Q: The target is a DUSAM domain-containing protein from Haloferax: MTDAVDLPVRVRDALTAAFGDAREAIRSGDTETARECTEKASRILQHKVPPSPLKEQLKHGLAAVERTVADEPLVASEYLRLMKQLLDE

The starting binder is a nanobody: QVQLVESGGGLVQAGDSLRVSCAGSGFTIGSTDNGWFRQAPGKEREFVASITTSGSTDYADSVRGRFTISRDNAESMMYLQMNSLKPEDTAVYYCAAVYTSRVGGVLIILPLYWGQGTQVTVSS

This is the structural model for those sequences.
């Protein structure tokens, strides 16, 4: 793990939790809850993460989740996994 | 120290061709998967094309058959040849180092680093 991304621990934890909760909702077939989780993550990203390459990566990933969660849930889940991995860096 | 720098953008007429280039420094283009994205005014960045370390390519449906991605590993350069340009292709074009994978045959692509962009404008 590197400190290349300098987020407050509370922000990193909140994003990680939202991505994990979205993946759990997808595994359970609960698309509505998954969307609520990714919308929460989007608000955290907008308000708590400064302009950065990480912010653009996560914006791209969240948009991909929104496009795929209903019809290609395994693709959405993979994007969420990758976004969590970026935060563990 | 990792940098990606696009060049070759400009103003062209509909139907023209244009080639944009991406130079990598601080790493060798081809040591990662790479891609081109574009962003039109007021829109989100969208995927255009990708090339894997093994040379496999993929394209957005809107450009398939008109655009060709290629790479020169020896020169650490990546290219996007754009033929039959349309006004809808007007955008800032970004090269990127990306992570790719496939789930059920669907390409997943996550940009890791972006270049600064080069403007392509296609007038009617």
């Amino acid at each position: 793990m590197t400190d290349a991304v300098d987020l407050p621990v509370r922000v990193r934890d909140a994003l990680t939790a939202a991505f994990g909760d979205a993946r759990e909702a997808i595994r359970s077939g609960d698309t509505e809850t998954a969307r609520e989780c990714t919308e929460k993550a989007s608000r955290i990203l907008q308000h708590k993460v400064p302009p950065s390459p990480l912010k653009e990566q996560l914006k791209h990933g969240l948009a991909a989740v929104e496009r795929t969660v209903a019809d290609e849930p395994l693709v959405a889940s993979e994007y969420l996994r990758l976004m969590k991995q970026l935060l563990d860096e | 120290q990792v940098q990606l720098v696009e060049s070759g953008g400009g103003l062209v007429q509909a139907g023209d061709s244009l080639r944009v280039s991406c130079a990598g420094s601080g790493f060798t283009i081809g040591s990662t998967d790479n891609g081109w994205f574009r962003q039109a005014p007021g829109k989100e960045r969208e995927f255009v094309a990708s090339i894997t370390t093994s040379g496999s390519t993929d394209y957005a449906d809107s450009v398939r058959g008109r655009f060709t991605i290629s790479r020169d590993n020896a020169e650490s350069m990546m290219y996007l040849q754009m033929n039959s340009l349309k006004p809808e292709d007007t955008a800032v074009y970004y090269c990127a180092a990306v992570y790719t994978s496939r789930v059920g045959g669907v390409l997943i692509i996550l940009p890791l680093y972006w270049g600064q962009g080069t403007q392509v404008t296609v007038s009617s």

Where is the site?

A: Numbering each chain sequentially, it is a mostly helical target surface, with hydrophobic L74, V75, Y79, L82 and L86 among polar Q57, H60 and Q85 and acidic E78 and E89. Every structure and binding outcome here is computed, not measured.

Q: The starting nanobody is our working design. Does I109K, in its CDR3 loop, reduce affinity?

A: Yes, predicted affinity falls. Neither version is placed reliably on the target, so contacts cannot explain why.

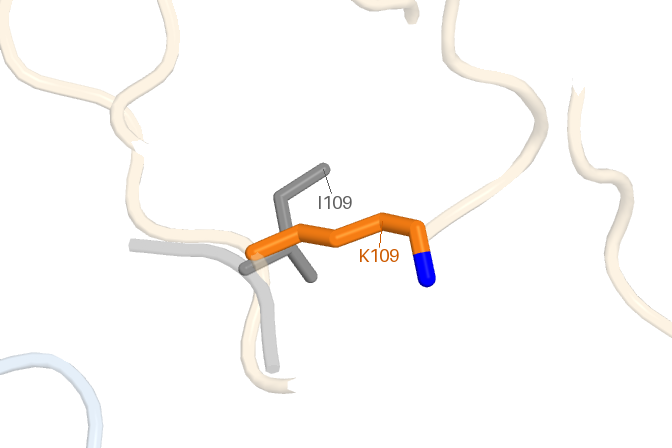
I109K, with the old binder overlaid on the new pose, the old side chain gray and the new orange; target residues, blue in close-ups, are too distant to appear. Dashes in these pictures mark polar contacts in a single prediction; the discussion ignores those that don't recur across predictions.

Q: Which direction does binding move with V106M, I108W and L110S?

A: Downward, in the prediction. There is still no dependable pose, and no single mutation can be blamed.

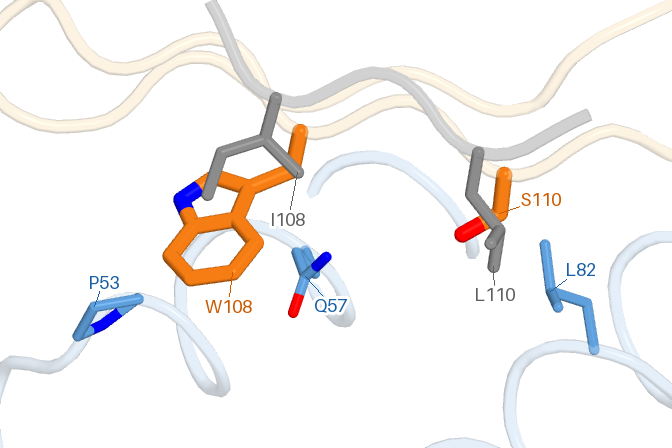
I108W and L110S, overlaid near target P53, Q57 and L82.

Q: Could I108V weaken the interaction?

A: Unlikely; it should strengthen it greatly. The binder now has a well-defined pose, with V108 against target E78 and Y79. Valine is one carbon smaller than isoleucine, which suggests room is tight there. This becomes the working design.

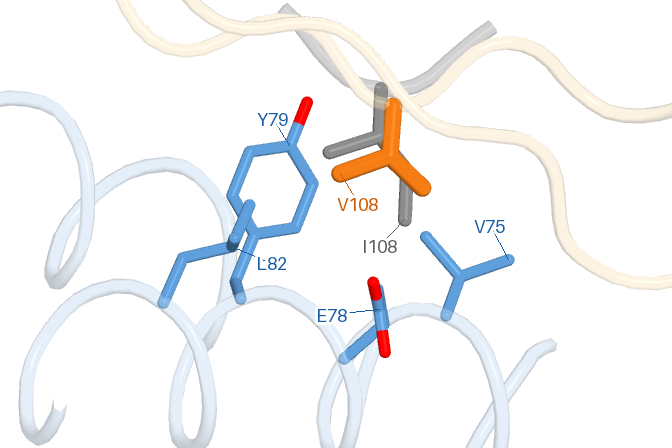
I108V beside target V75, E78, Y79 and L82.

Q: Is S101A a gain, a loss or neutral for binding?

A: A large predicted loss. Binder S101 hydrogen-bonds to target E78; alanine lacks the hydroxyl, and the pose becomes uncertain. That alone does not establish the missing bond as the cause.

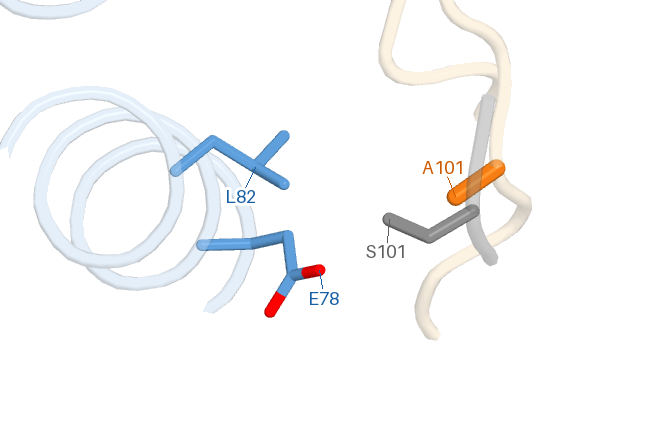
S101A beside target E78 and L82.

Q: True or false: with G105P, V106I and I109V, the binder holds less tightly than the working design.

A: False; it is predicted to bind more tightly, and all three carry forward. Binder position 105 makes no lasting contact either way, though proline may stiffen the loop. I106, like the valine before it, rests on target V75. I109 has a backbone hydrogen bond to target Y79, whereas V109 only grazes that residue and H60. Binder Y99 also gains packing against target Q85. The credit cannot be divided.

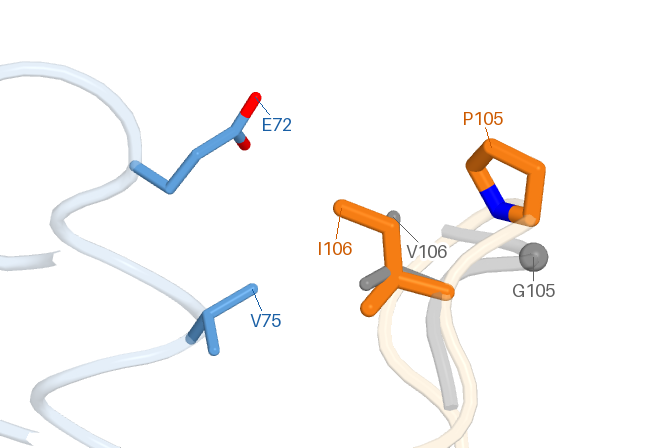
V106I and G105P with target E72 and V75.

Q: Do V103L, V109W and L110K reduce affinity?

A: Yes, predicted affinity drops sharply, and no reliable pose remains. In the working design, V103 lies against target L74, V75 and E78, and L110 against target L82 and L86. A charge among those leucines could be costly, as could added bulk at binder positions 103 and 109.

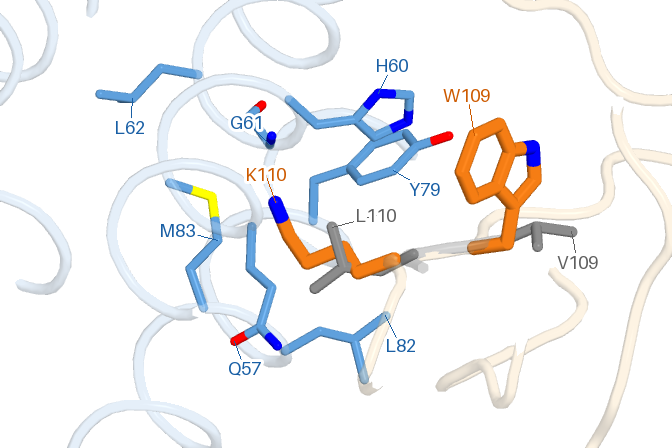
L110K and V109W, overlaid on the earlier pose near target H60, Y79 and L82.

Q: Which way does binding go with Y99P, L110F and L112I?

A: Steeply downward, as modelled, leaving the placement uncertain. Binder Y99 ordinarily meets target L82, Q85 and L86 and hydrogen-bonds to Q85 and E89. Binder L112 touches target L86 and makes a backbone hydrogen bond with Q57. Proline cannot replace tyrosine's polar reach, though the other mutations may also matter.

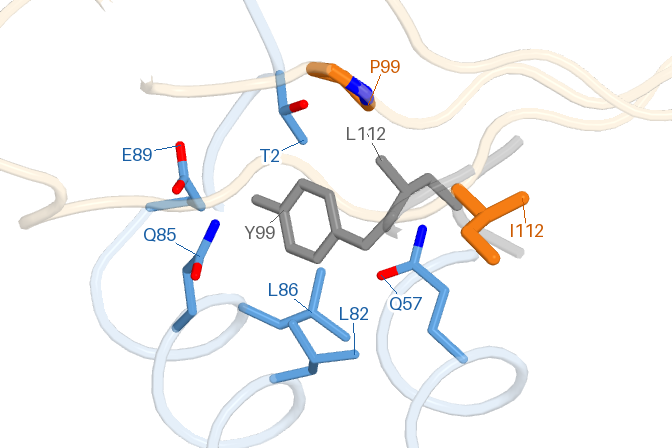
L112I and Y99P, overlaid on the earlier pose near target Q57, Q85, L86 and E89.

Q: Could L110Q, P111N and Y113L weaken the interaction?

A: Yes, a much weaker interaction is expected, with no clear pose. Binder P111 normally sits against target H60, and Y113 against target T2. This round puts a polar group at 110 and removes a rigid proline, either of which might unsettle the loop.

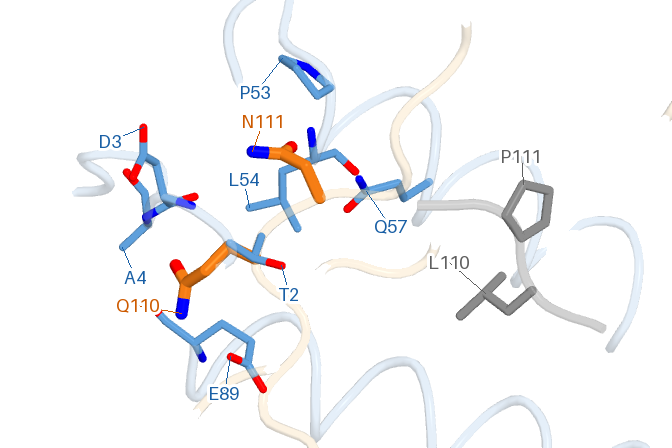
L110Q and P111N, overlaid on the earlier pose near target T2, P53 and Q57.

Q: Gain, loss or neutral for V109F, L110Y and L112Y?

A: A heavy computed loss, again without a trustworthy pose. Three aromatic rings may be too bulky where the smaller side chains approach target Y79, L82 and L86.

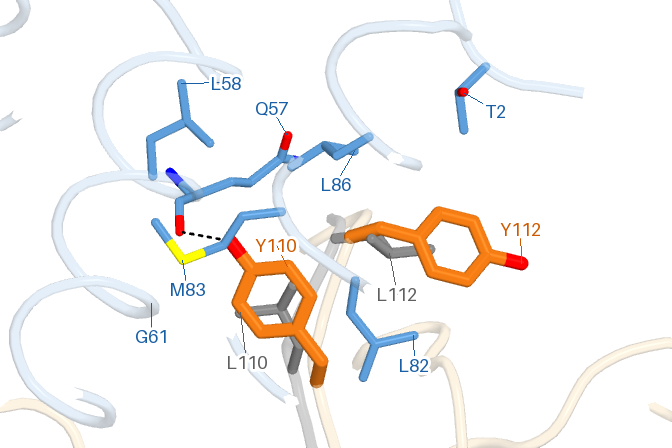
L110Y and L112Y beside target Q57, L82, M83 and L86.

Q: True or false: Y99Q, V103F and Y113R loosen binding.

A: True, and by a wide predicted margin. The variant cannot be placed with confidence. Glutamine may cover target L82 and L86 less well than tyrosine, and phenylalanine may crowd target L74 and V75, but neither effect is isolated.

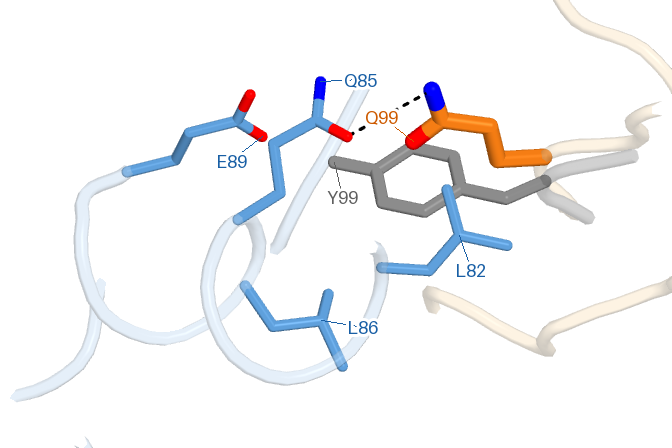
Y99Q beside target L82, Q85, L86 and E89.

Q: Does S101A reduce affinity in the current working design?

A: Yes, predicted affinity again falls steeply. Serine both touches and hydrogen-bonds to target E78, while the alanine variant has no settled pose.

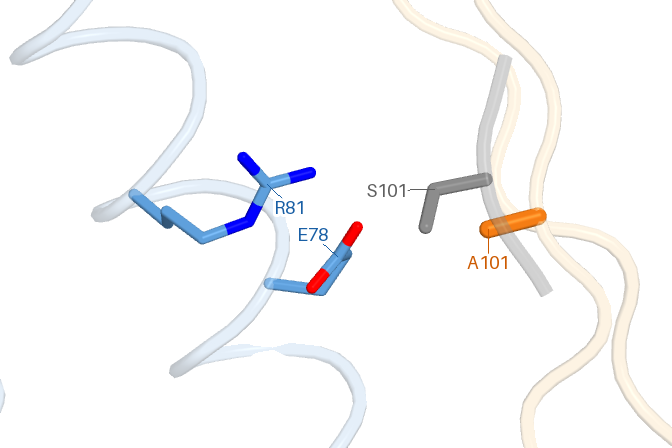
S101A beside target E78 and R81.

Q: Where does binding move with Y99A, S101A and L110M?

A: Far downward, by prediction. A99 only brushes target L82 and loses the hydrogen bonds to Q85 and E89. A101 touches target E78 without bonding to it. M110 spreads across target Q57, G61, Y79, L82 and M83, while binder F37 gains target H60 and I106 gains target E72. Those additions evidently do not compensate, and S101A is already damaging alone.

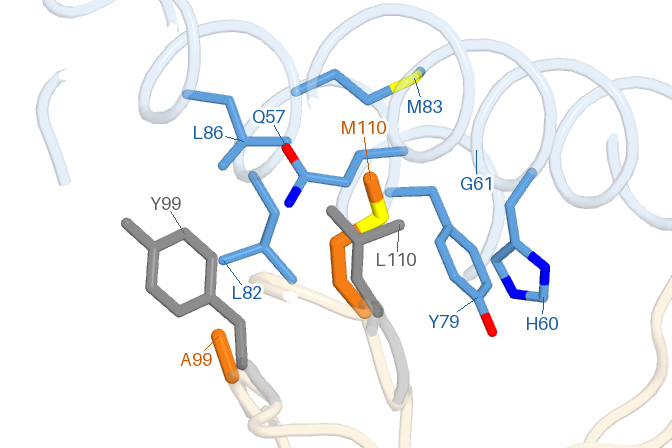
L110M and Y99A among target Q57, Y79, L82, M83 and L86.

Q: Could Y99I, V103I and V108W weaken the interaction?

A: Yes, it is expected to weaken greatly, and the pose becomes unreliable. Tryptophan against target E78 and Y79 may overfill a spot where valine already outperforms isoleucine. Isoleucine at 99 also lacks tyrosine's hydrogen-bonding group.

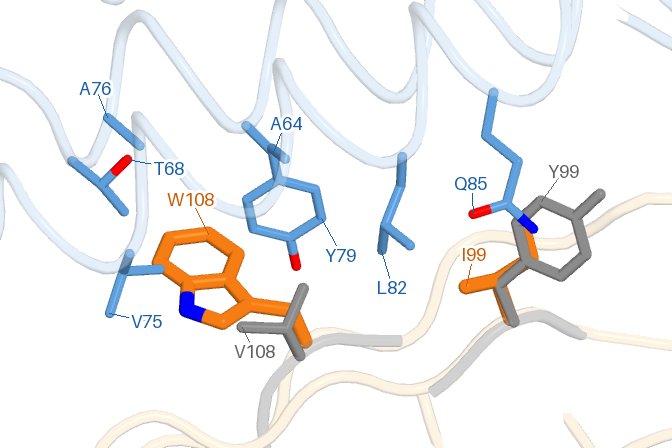
Y99I and V108W, overlaid on the earlier pose near target V75, Y79, L82 and Q85.

Q: How would you label Y99F, L110I and L112F: gain, loss or neutral?

A: A large modelled loss, with a shifted pose. F99 moves onto target H60, G61, Y79 and M83, keeping L82 and L86 but no hydrogen bonds. I110 scarcely reaches target L82, and F112 leaves target Q57 and L86 for V75, E78, Y79 and L82. Hydrophobic contact alone seems a poor substitute for the earlier fit.

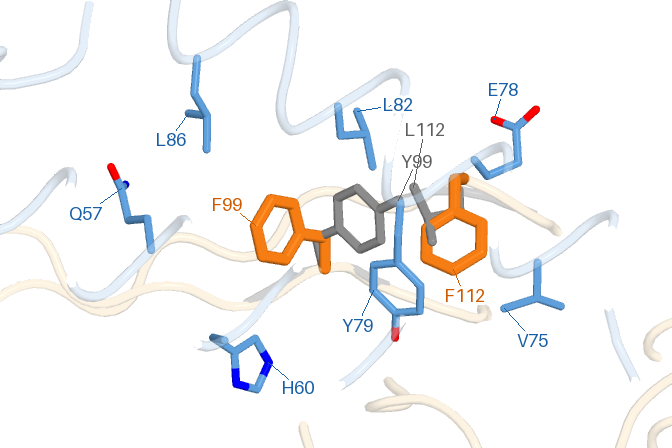
Y99F and L112F, with the old binder overlaid on the new pose, near target H60, V75, Y79 and L82.

Q: True or false: the S101G variant binds less tightly than the working design.

A: False; predicted binding is roughly equal, and serine stays. G101 only skims target E78, R81 and L82, while binder L110 gains target M83. The hydrogen bond therefore looks dispensable. Perhaps glycine's flexibility compensates where alanine cannot, but the contacts do not settle it.

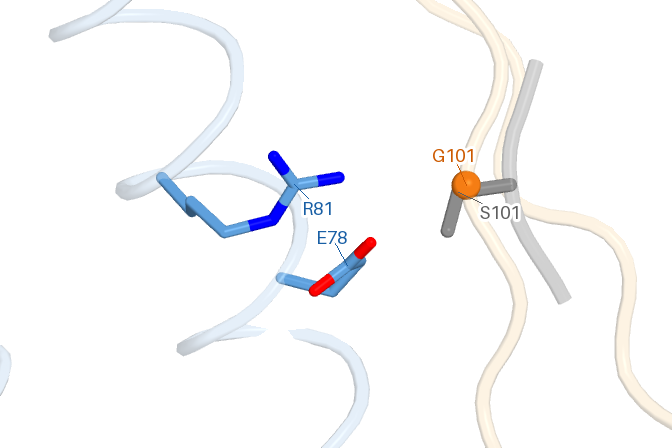
S101G beside target E78 and R81.

Q: Does Y99R reduce affinity?

A: No, it raises predicted affinity and is kept. Arginine gives up tyrosine's contacts with target Q85 and L86, stays against L82, and forms a salt bridge with E89 in place of a hydrogen bond. Binder S101 also gains target L82. Arginine's hydrocarbon stem and positive tip plausibly suit a leucine lying near a glutamate.

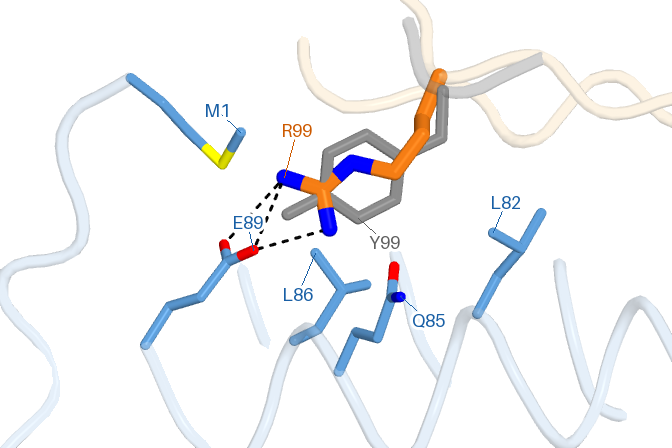
Y99R beside target L82, Q85, L86 and E89.

Q: Which design is best overall?

A: The one carrying Y99R, G105P, V106I, I108V and I109V, with a confidently modelled interface and far better predicted binding than the start: QVQLVESGGGLVQAGDSLRVSCAGSGFTIGSTDNGWFRQAPGKEREFVASITTSGSTDYADSVRGRFTISRDNAESMMYLQMNSLKPEDTAVYYCAAVRTSRVGPILVVLPLYWGQGTQVTVSS

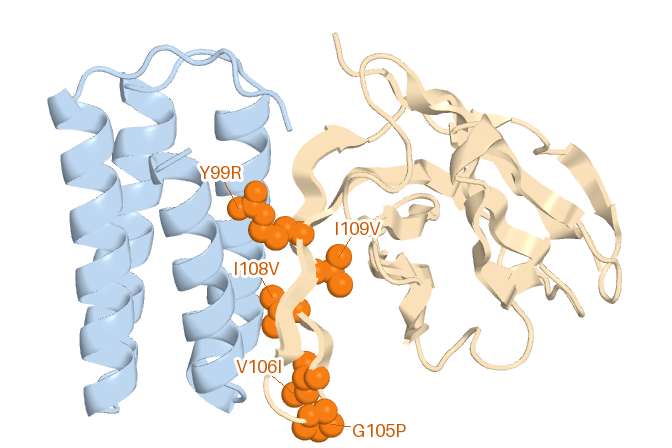
The whole final complex, target pale blue and binder pale orange, with side chains that differ from the start as orange spheres.

Q: What does this target want from a binder?

A: The predictions favor a CDR3 that lays modest aliphatic side chains along the target's helices: binder V103 on L74, V75 and E78, I106 on V75, V108 on E78 and Y79, and L110 on L82 and L86. Binder L112 meets target M1, Q57 and L86, while P111 and Y113 rest on target H60 and P53, respectively. In the final model, backbone hydrogen bonds link V109 to target Y79 and L112 to target Q57.

Single mutations give the clearest preferences: valine at 108, arginine at 99 to reach target E89, and serine or glycine at 101. The predictions argue against alanine at 101 and, in the starting design, lysine at 109. Less certainly, because the mutations come in groups, they also disfavor aromatic rings at 103, 108, 109 and 112, and replacing the leucine at 110.